Design review of an antibody Fv against sulfur carrier protein ThiS

The starting design is an antibody Fv that sits against the β-strands and neighbouring loops of ThiS from Verrucomicrobiota, mostly through its heavy chain. All structures and binding changes described here are computed predictions, not laboratory measurements.

Target sequence: MSIQLNGKPHPLTAPITLSALLESLGLGGKPVVAELNGQPVLPRNFPSSQIQPGDSLEIITLAAGG

Starting design: VH: QVQLQESGPGLVKPSETLSLTCTVSGGSISKRLLLWGWIRQPPGKGLEWIGSILTVEISFYNPSLKSRVTISVDTSKNQFSLKMNSMTAADTAVYYCARHGYVSYSADDFNYSTYIHYWGQGTLVTVSS VL: QSALTQPPSVSGAPGQRVAISCTGSSALNKYDVLFHWYQQLPRTAPKLLIYGNNNRPSGVPDRFSGSQSGTSASLVITGLQPEDEADYFCQSELKGPFVMVFGTGTKVTVL

Backbone model:
Amino acid sequence: MSIQLNGKPHPLTAPITLSALLESLGLGGKPVVAELNGQPVLPRNFPSSQIQPGDSLEIITLAAGG
Amino acid sequence: QVQLQESGPGLVKPSETLSLTCTVSGGSISKRLLLWGWIRQPPGKGLEWIGSILTVEISFYNPSLKSRVTISVDTSKNQFSLKMNSMTAADTAVYYCARHGYVSYSADDFNYSTYIHYWGQGTLVTVSS
Amino acid sequence: QSALTQPPSVSGAPGQRVAISCTGSSALNKYDVLFHWYQQLPRTAPKLLIYGNNNRPSGVPDRFSGSQSGTSASLVITGLQPEDEADYFCQSELKGPFVMVFGTGTKVTVL
């Protein structure tokens, strides 16, 4: 089971929050732009936004990544 | 097709605050997470990025101007705005509002470079007593 | 010192090839850098010409092309036309926090 993350399959077998997903990607605390299923997600809503198998997620950072 | 139109005063006195508004048509300012910006060009000179805004919570500013610039969004009017305090003669320029585009660096799926996809027509702001 | 330096002017006859350099300073990230180009016709707003080094948006003729080498870039115009007489600006980003920077600009004159 997976999500589409920037157009590529990413394993996900159970729902998690967007903030937890970002932490797992090494993007916690970074200025992240996110769209979930075509809808913008405000940063203050990252902890309450659920990511489920089958979702489409676009994530962009504009400053130095790592 | 997205169109951008600047509005505001063409003349500002020294030390006063510039206030400009960009009206967006042909698309919604809140529909996708798009980056909306302000760029200026002194007469006969080059382009200087002032700042850009994604949402009401995320703004980026040119460090040389950051102390006196604020960019904001009014989604109910489909507009975004520029305020620049403490204007001087050196701030005389054509001011453009803009919408950015994104393109990924080849080695990083999450890190994007931005460019200016759409430019407004520009409005001349003269700072004079 | 500007982070992106261009020659002040270049010229060519109709049908000729001209090249515009854009030289990046050490303020650019030498590992992750892309260049974008804008054309500004007299008394008009700039227009996107090339993005991501070598991509042409719809409506830009294929006689415009771009390339990158390290922290420098080049815009090439082949088959120069009178309507190409304009100012041309490159654009990139500084290393570190997001800061957008434009090149010093190049006036192209068609002889």

Binder residues carry H: for the heavy chain or L: for the light chain, and residues without a prefix belong to the target. Numbering is sequential along each chain and follows no antibody scheme.

In CDR-H3, H:Phe110 rests among Leu5, Asn6, Leu25, Leu27 and Ile59. Both it and H:Tyr112 form backbone hydrogen bonds with Thr61, while H:Tyr102 covers Ile60 and Leu62. In CDR-H1, H:Arg32 forms a salt bridge with Glu35, and H:Leu33 lies against Val33, Glu35 and Pro40. CDR-H2 touches Val33, Pro43 and Leu62 and pairs H:Glu57 with Arg44. From CDR-L3, L:Phe98 meets Leu62 and L:Gly96 hydrogen-bonds to the backbone of Ala64.

Each mutant is compared with its parent, the best design up to that point.

1. H:L54F with H:Y112K is predicted to improve binding, and this mutant becomes the parent. In CDR-H2, the larger H:Phe54 keeps Val33 and also reaches Leu62, while nearby H:Val56 gains Leu42. H:Lys112 preserves the tyrosine's Ile60 contact and backbone bond with Thr61. Wider hydrophobic coverage may explain the gain, though the two substitutions are not tested separately.

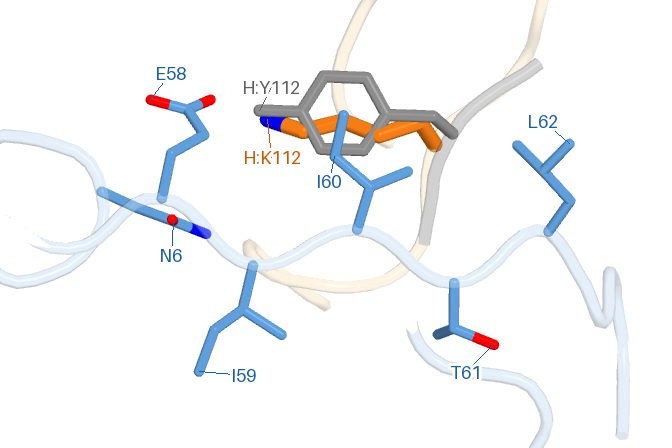
H:Y112K beside Ile60 and Thr61, with the old side chain in gray, the new one in orange and target residues in blue. Each close-up shows one of several predicted models, with close polar atoms joined by dashes; the text counts only contacts that most of the models share.

2. With H:K31R and H:R32G, the modelled interface improves, and both are carried forward. In the parent, these CDR-H1 residues only graze the target around Glu35. Now H:Arg31 forms a salt bridge with that carboxylate, and the H:Gly32 backbone takes over a hydrogen bond to it from H:Leu33, which gains Glu58. Glycine's flexibility may help the loop fit around the acid.

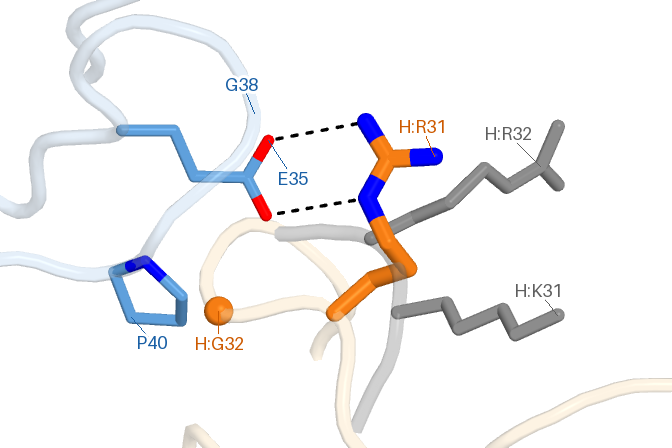
H:R32G and H:K31R near Glu35, Gly38 and Pro40, with the old binder laid onto the new pose.

3. H:R31G with H:D109F leaves predicted binding about the same, so the parent stays. Glycine gives up the Glu35 salt bridge. In CDR-H3, where the aspartate only brushes Asn6, H:Phe109 lies against Leu5, Asn6 and Lys8 and makes a backbone hydrogen bond to Asn6. The loss and the gain may cancel.

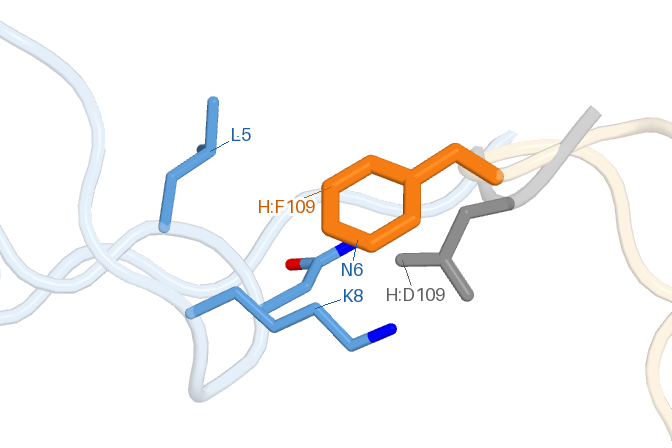
H:D109F beside Leu5, Asn6 and Lys8.

4. The mutant combining H:R31D, H:F54M, H:Y102M and H:K112W is predicted to bind far worse and is dropped. H:Asp31 replaces the Glu35 salt bridge with a charge that probably repels, and the H:Gly32 bond to Glu35 also goes. Neither methionine reaches Leu62 as the rings do, while H:Trp112 keeps the lysine's contacts. The cost may be spread over several sites.

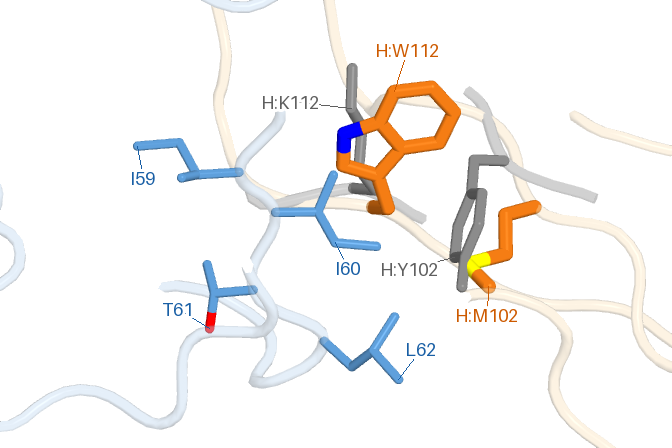
H:K112W and H:Y102M along Ile59, Ile60, Thr61 and Leu62.

5. Together, H:G32S, H:L35W, H:F110L and L:D32E are predicted to impair binding, and none is kept. H:Leu110 holds Leu5 and Ile59 but loses Asn6, Leu25 and Leu27, suggesting that it underfills this mostly hydrophobic patch. In CDR-L1, L:Glu32 loses Gly65. H:Ser32 bonds to Glu35 and touches Pro40, and H:Trp35 firms up a faint Leu62 contact, apparently without compensating.

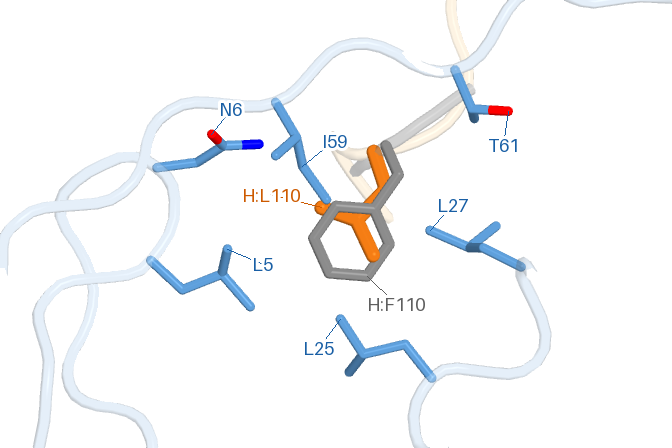
H:F110L among Leu5, Leu25, Leu27 and Ile59.

6. The modelled interface deteriorates with H:G32S and H:L35V, and the parent stands. Serine again contacts Glu35 and Pro40. The shorter H:Val35 loses a marginal touch on Leu62, and H:Tyr102 leaves that residue too, although CDR-H2 gains contacts. Serine's presence here and in mutant 5 hints that the loop prefers glycine, but neither isolates it.

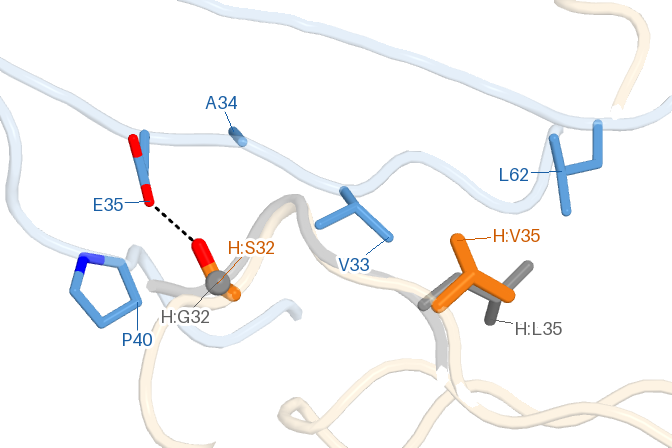
H:G32S and H:L35V with Glu35, Pro40 and Leu62.

7. A mutant carrying H:T55V, H:H100S, H:Y102H and L:M100E is predicted to bind better and becomes the parent. H:Val55 trades threonine's hydroxyl for a methyl and settles on the nonpolar ring of Pro40, a plausible contribution. H:His102 keeps Ile60 but releases Leu62, which H:Ile58 picks up. Position 100 of each binder chain makes no lasting contact before or after. H:Phe110 gains a hydrogen bond to Thr61 as H:Lys112 loses one, and no single substitution can take the credit.

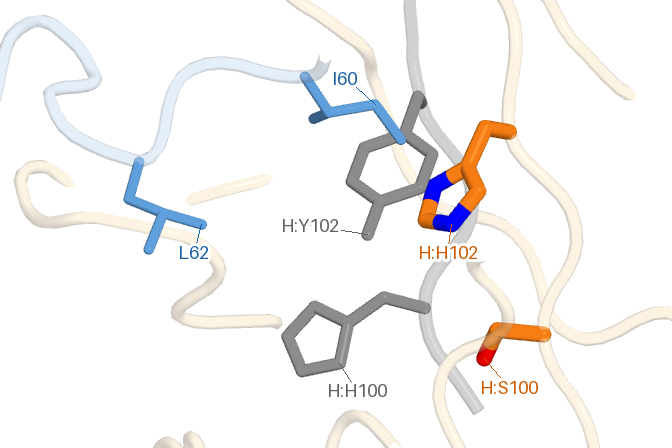
H:Y102H and H:H100S with Ile60 and Leu62.

8. L:K95S and L:P97T make no appreciable difference to predicted binding and are not adopted. In CDR-L3, neither L:Lys95 nor its replacement engages the target, and L:Thr97 loses the proline's contact with Leu62. That contact seems dispensable, perhaps because other binder residues also cover Leu62.

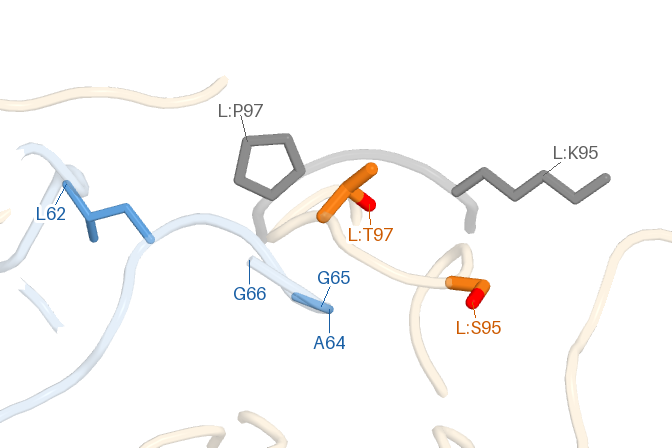
L:P97T and L:K95S near Leu62, Ala64, Gly65 and Gly66.

9. Pairing H:D109S with L:P97I is predicted to impair binding, so the parent is retained. In this parent, H:Asp109 has a salt bridge with Lys8 and a backbone bond to Asn6. Serine loses both, although H:Asp108 takes up Lys8. L:Ile97 leaves Leu62 and only skims Ala64, and H:Arg31 loses Gly38. Either substitution could be responsible.

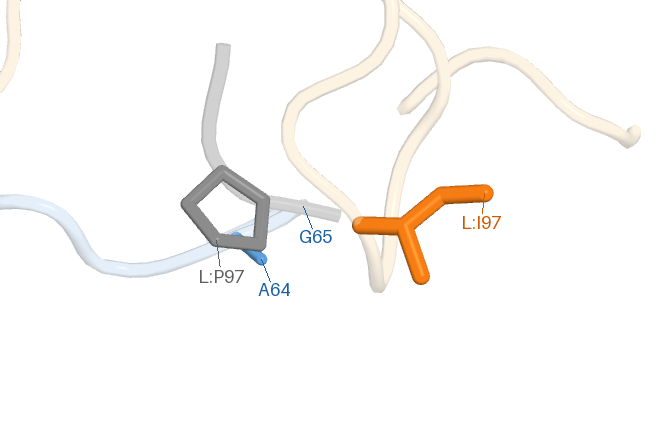
L:P97I near Ala64 and Gly65, with the old binder laid onto the new pose.

10. With H:L34Y and L:P97T, the modelled interface improves, giving a new parent. Neither H:Leu34 nor H:Tyr34 makes a stable target contact, and L:Thr97 exchanges Leu62 for a faint touch on Ala63, so direct contacts do not explain the result. H:Leu33 does gain Pro40. Since L:P97T also occurs in the neutral mutant 8, the tyrosine may be helping indirectly by positioning CDR-H1.

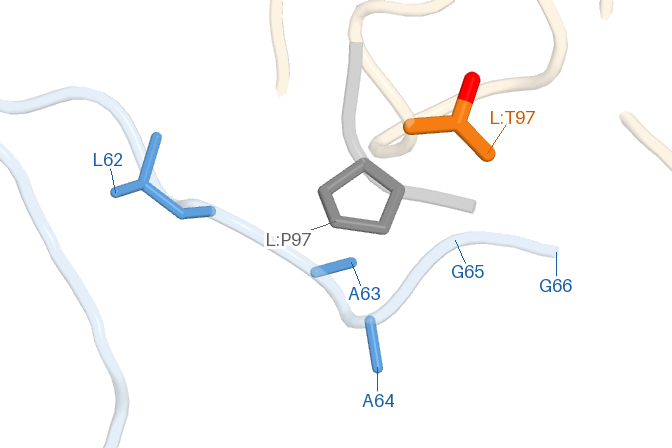
L:P97T beside the target's tail, from Leu62 to Gly66.

11. The H:F110Q and L:G96Y mutant is predicted to bind worse and is set aside. Glutamine keeps a backbone bond with Thr61 but loses all the ring's packing against Leu5, Leu25, Leu27, Ile59 and Thr61. A polar amide probably suits this greasy patch poorly. L:Tyr96 touches Ala63 and Ala64 but lacks glycine's backbone bond with Ala63.

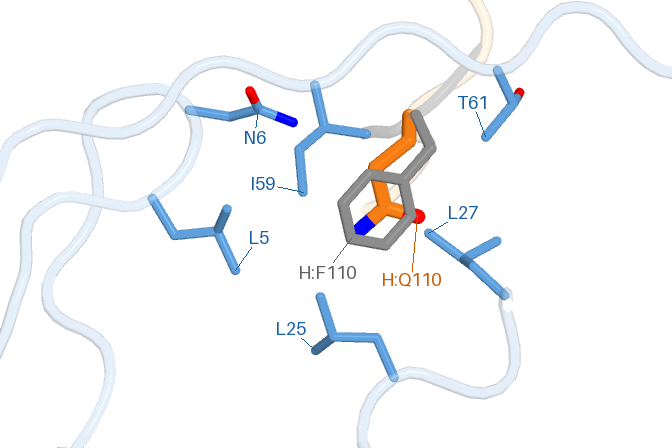
H:F110Q with Leu5, Leu25, Leu27, Ile59 and Thr61.

12. H:L33F with L:Y31K is predicted to impair binding severely, and neither is kept. H:Phe33 retains Val33, Ala34, Glu35, Glu58 and Ile60 but loses Pro40. Next to it, H:Gly32 loses its hydrogen bonds to Glu35 and Gly38, and H:Arg31 leaves Gly38, suggesting that the ring displaces the loop. The CDR-L1 position has no lasting contact in either form.

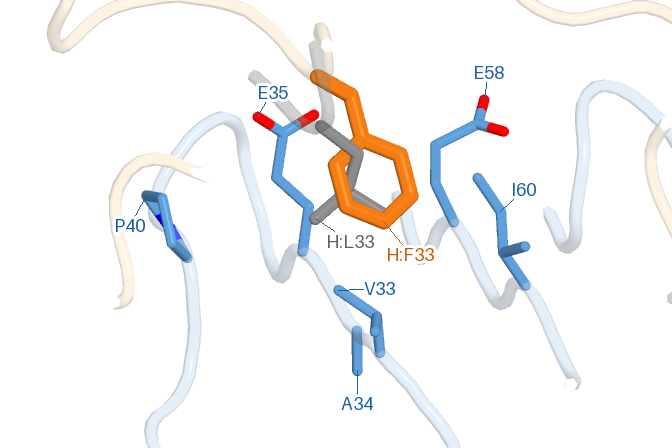
H:L33F among Val33, Glu35, Pro40, Glu58 and Ile60.

13. Under H:L33W and L:G96T, the modelled interface deteriorates sharply, and the parent stays. Tryptophan lies along Glu58, Ile59 and Ile60, abandoning Val33, Ala34, Glu35 and Pro40. The binder shifts, taking CDR-H1 off Gly38 and H:Val55 off Pro40, and L:Thr96 loses the Ala63 bond. The indole appears too bulky for leucine's place between the strands.

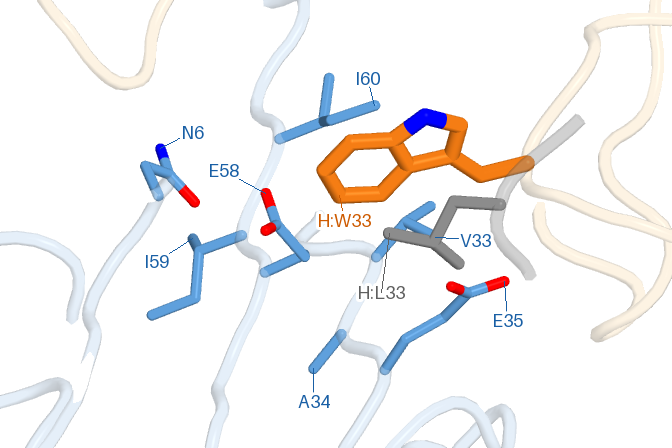
H:L33W with Val33, Glu35, Glu58, Ile59 and Ile60.

14. H:S30V and L:F98I yield a mutant predicted to bind far worse, which is discarded. The CDR-H1 residue is peripheral as either serine or valine. L:Ile98 keeps Leu62 but no longer spans to Ile60, and heavy-chain contacts with Gly38, Pro40 and Thr61 also drop away. The ring may brace the wider interface, though an effect of valine on loop shape cannot be excluded.

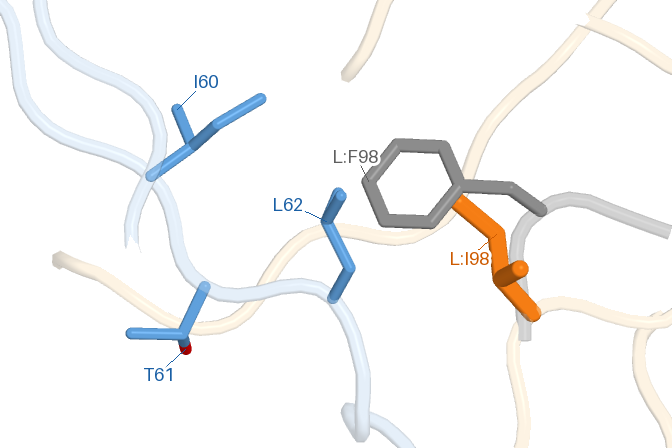
L:F98I beside Ile60, Thr61 and Leu62.

15. H:I58F with H:F110L is predicted to impair binding and is not carried forward. In CDR-H2, H:Phe58 adds Val33 and Pro43 to the existing Leu62 contact. H:Leu110 keeps Leu27 and the Thr61 bonds but loses Leu5, Leu25 and Ile59. As in mutant 5, leucine covers only part of the patch, which may outweigh gains elsewhere.

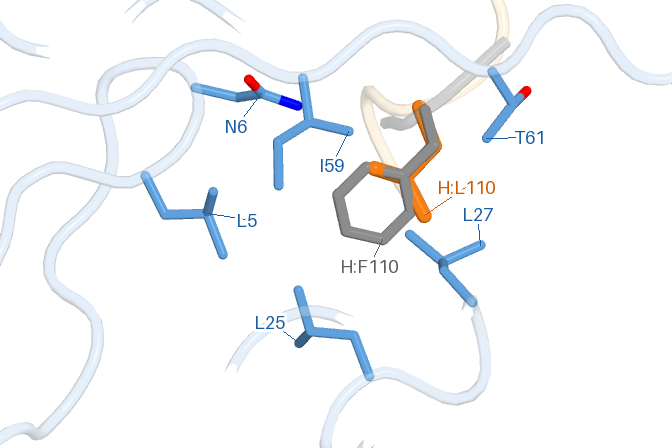
H:F110L with Leu5, Leu25, Leu27, Ile59 and Thr61.

16. With H:R31G and H:F110R, the design is predicted to bind worse, leaving the parent in place. Here H:Arg31 hydrogen-bonds to Gln39 and the Asn37 backbone and rests on Gly38, whereas glycine hardly reaches that loop. H:Arg110 retains only a backbone bond with Thr61, and its charge is probably unwelcome among the target's aliphatic side chains.

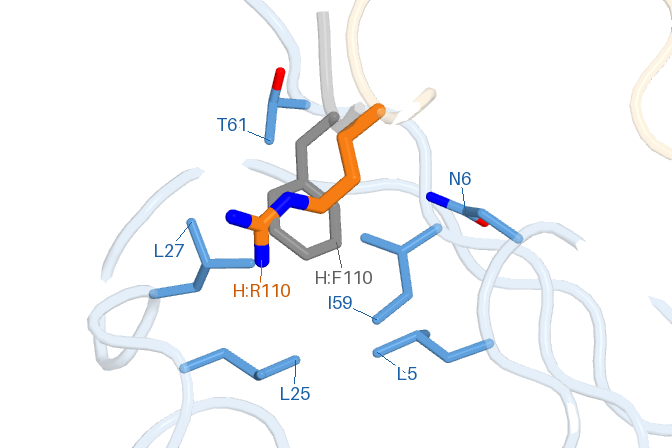
H:F110R with Leu5, Leu25, Leu27, Ile59 and Thr61.

17. H:V55R and L:T97S make the modelled interface deteriorate greatly, and both are dropped. H:Arg55 keeps Pro40 and gains a salt bridge with Glu35, but the binder moves, and CDR-H1 loses contacts with Gly38 and Val33. L:Ser97 is as marginal as the threonine. Arginine may compete with CDR-H1 for Glu35, so that its salt bridge costs more than it brings.

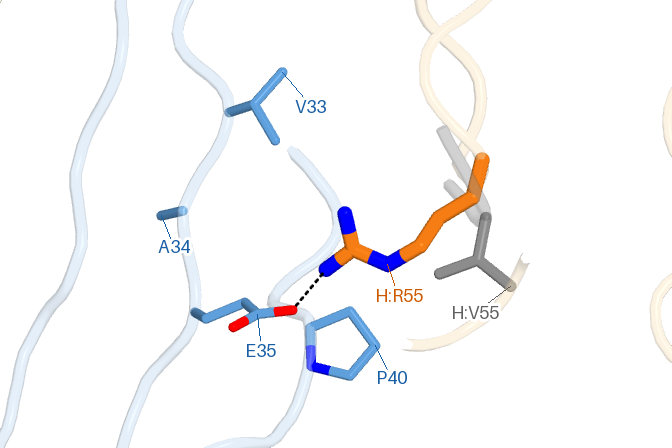
H:V55R near Val33, Ala34, Glu35 and Pro40.

18. Combining H:L33M, H:F60I, H:D109H and L:G96R is predicted to impair binding, so the parent holds. Methionine keeps most of leucine's contacts but loses Pro40, and CDR-H1 again lets go of Gly38. H:Ile60 touches Gly66 in place of Leu62, and L:Arg96 loses the Ala63 bond. A new backbone bond from H:His109 to Asn6 seems too little to offset these losses.

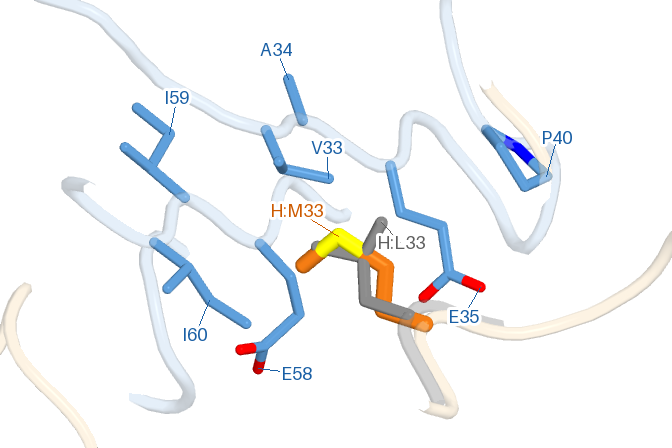
H:L33M among Val33, Glu35, Pro40, Glu58 and Ile60.

The best design overall is mutant 10, which has a confidently modelled interface and is predicted to bind far better than the start. It accumulates H:K31R, H:R32G, H:L34Y, H:L54F, H:T55V, H:H100S, H:Y102H, H:Y112K, L:P97T and L:M100E.

Final design: VH: QVQLQESGPGLVKPSETLSLTCTVSGGSISRGLYLWGWIRQPPGKGLEWIGSIFVVEISFYNPSLKSRVTISVDTSKNQFSLKMNSMTAADTAVYYCARSGHVSYSADDFNKSTYIHYWGQGTLVTVSS VL: QSALTQPPSVSGAPGQRVAISCTGSSALNKYDVLFHWYQQLPRTAPKLLIYGNNNRPSGVPDRFSGSQSGTSASLVITGLQPEDEADYFCQSELKGTFVEVFGTGTKVTVL

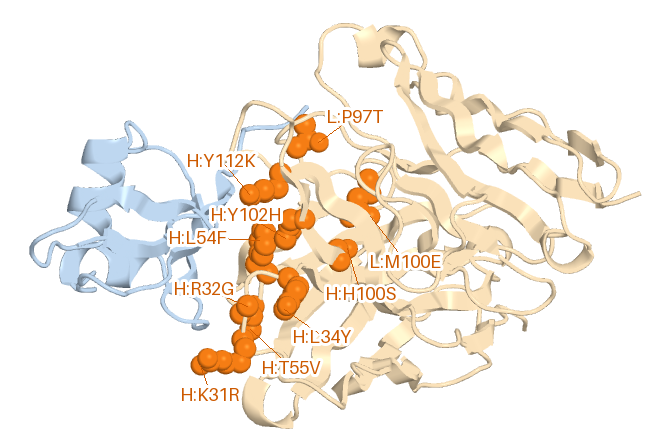
The whole final complex, with the target in pale blue, the binder in pale orange and side chains that differ from the start as orange spheres.

The predictions favor a binder with closely fitted hydrophobic anchors, although every mutant changes several positions and individual preferences are therefore inferred. The patch formed by Leu5, Leu25, Leu27 and Ile59 suits the aromatic ring of H:Phe110, with its backbone bonded to Thr61. The site between Val33 and Ile60 suits the medium-sized, branched H:Leu33. Ile60 and Leu62 favor a ring that spans both, as L:Phe98 does, while nonpolar H:Phe54, H:Val55, H:Val56, H:Ile58 and H:Phe60 cover Val33, Pro40, Leu42 and Leu62.

Around these anchors, the predictions favor a long hydrogen-bond donor, H:Arg31, facing the stretch from Glu35 to Gln39. They also favor glycine where the binder's backbone makes the bonds: H:Gly32 with Glu35 and Gly38, and L:Gly96 with Ala63. They argue against smaller, polar or charged replacements for H:Phe110, an aromatic ring or methionine in place of H:Leu33, and an acid near Glu35. Added bulk or a new salt bridge is also best avoided if it pulls CDR-H1 away from Gly38.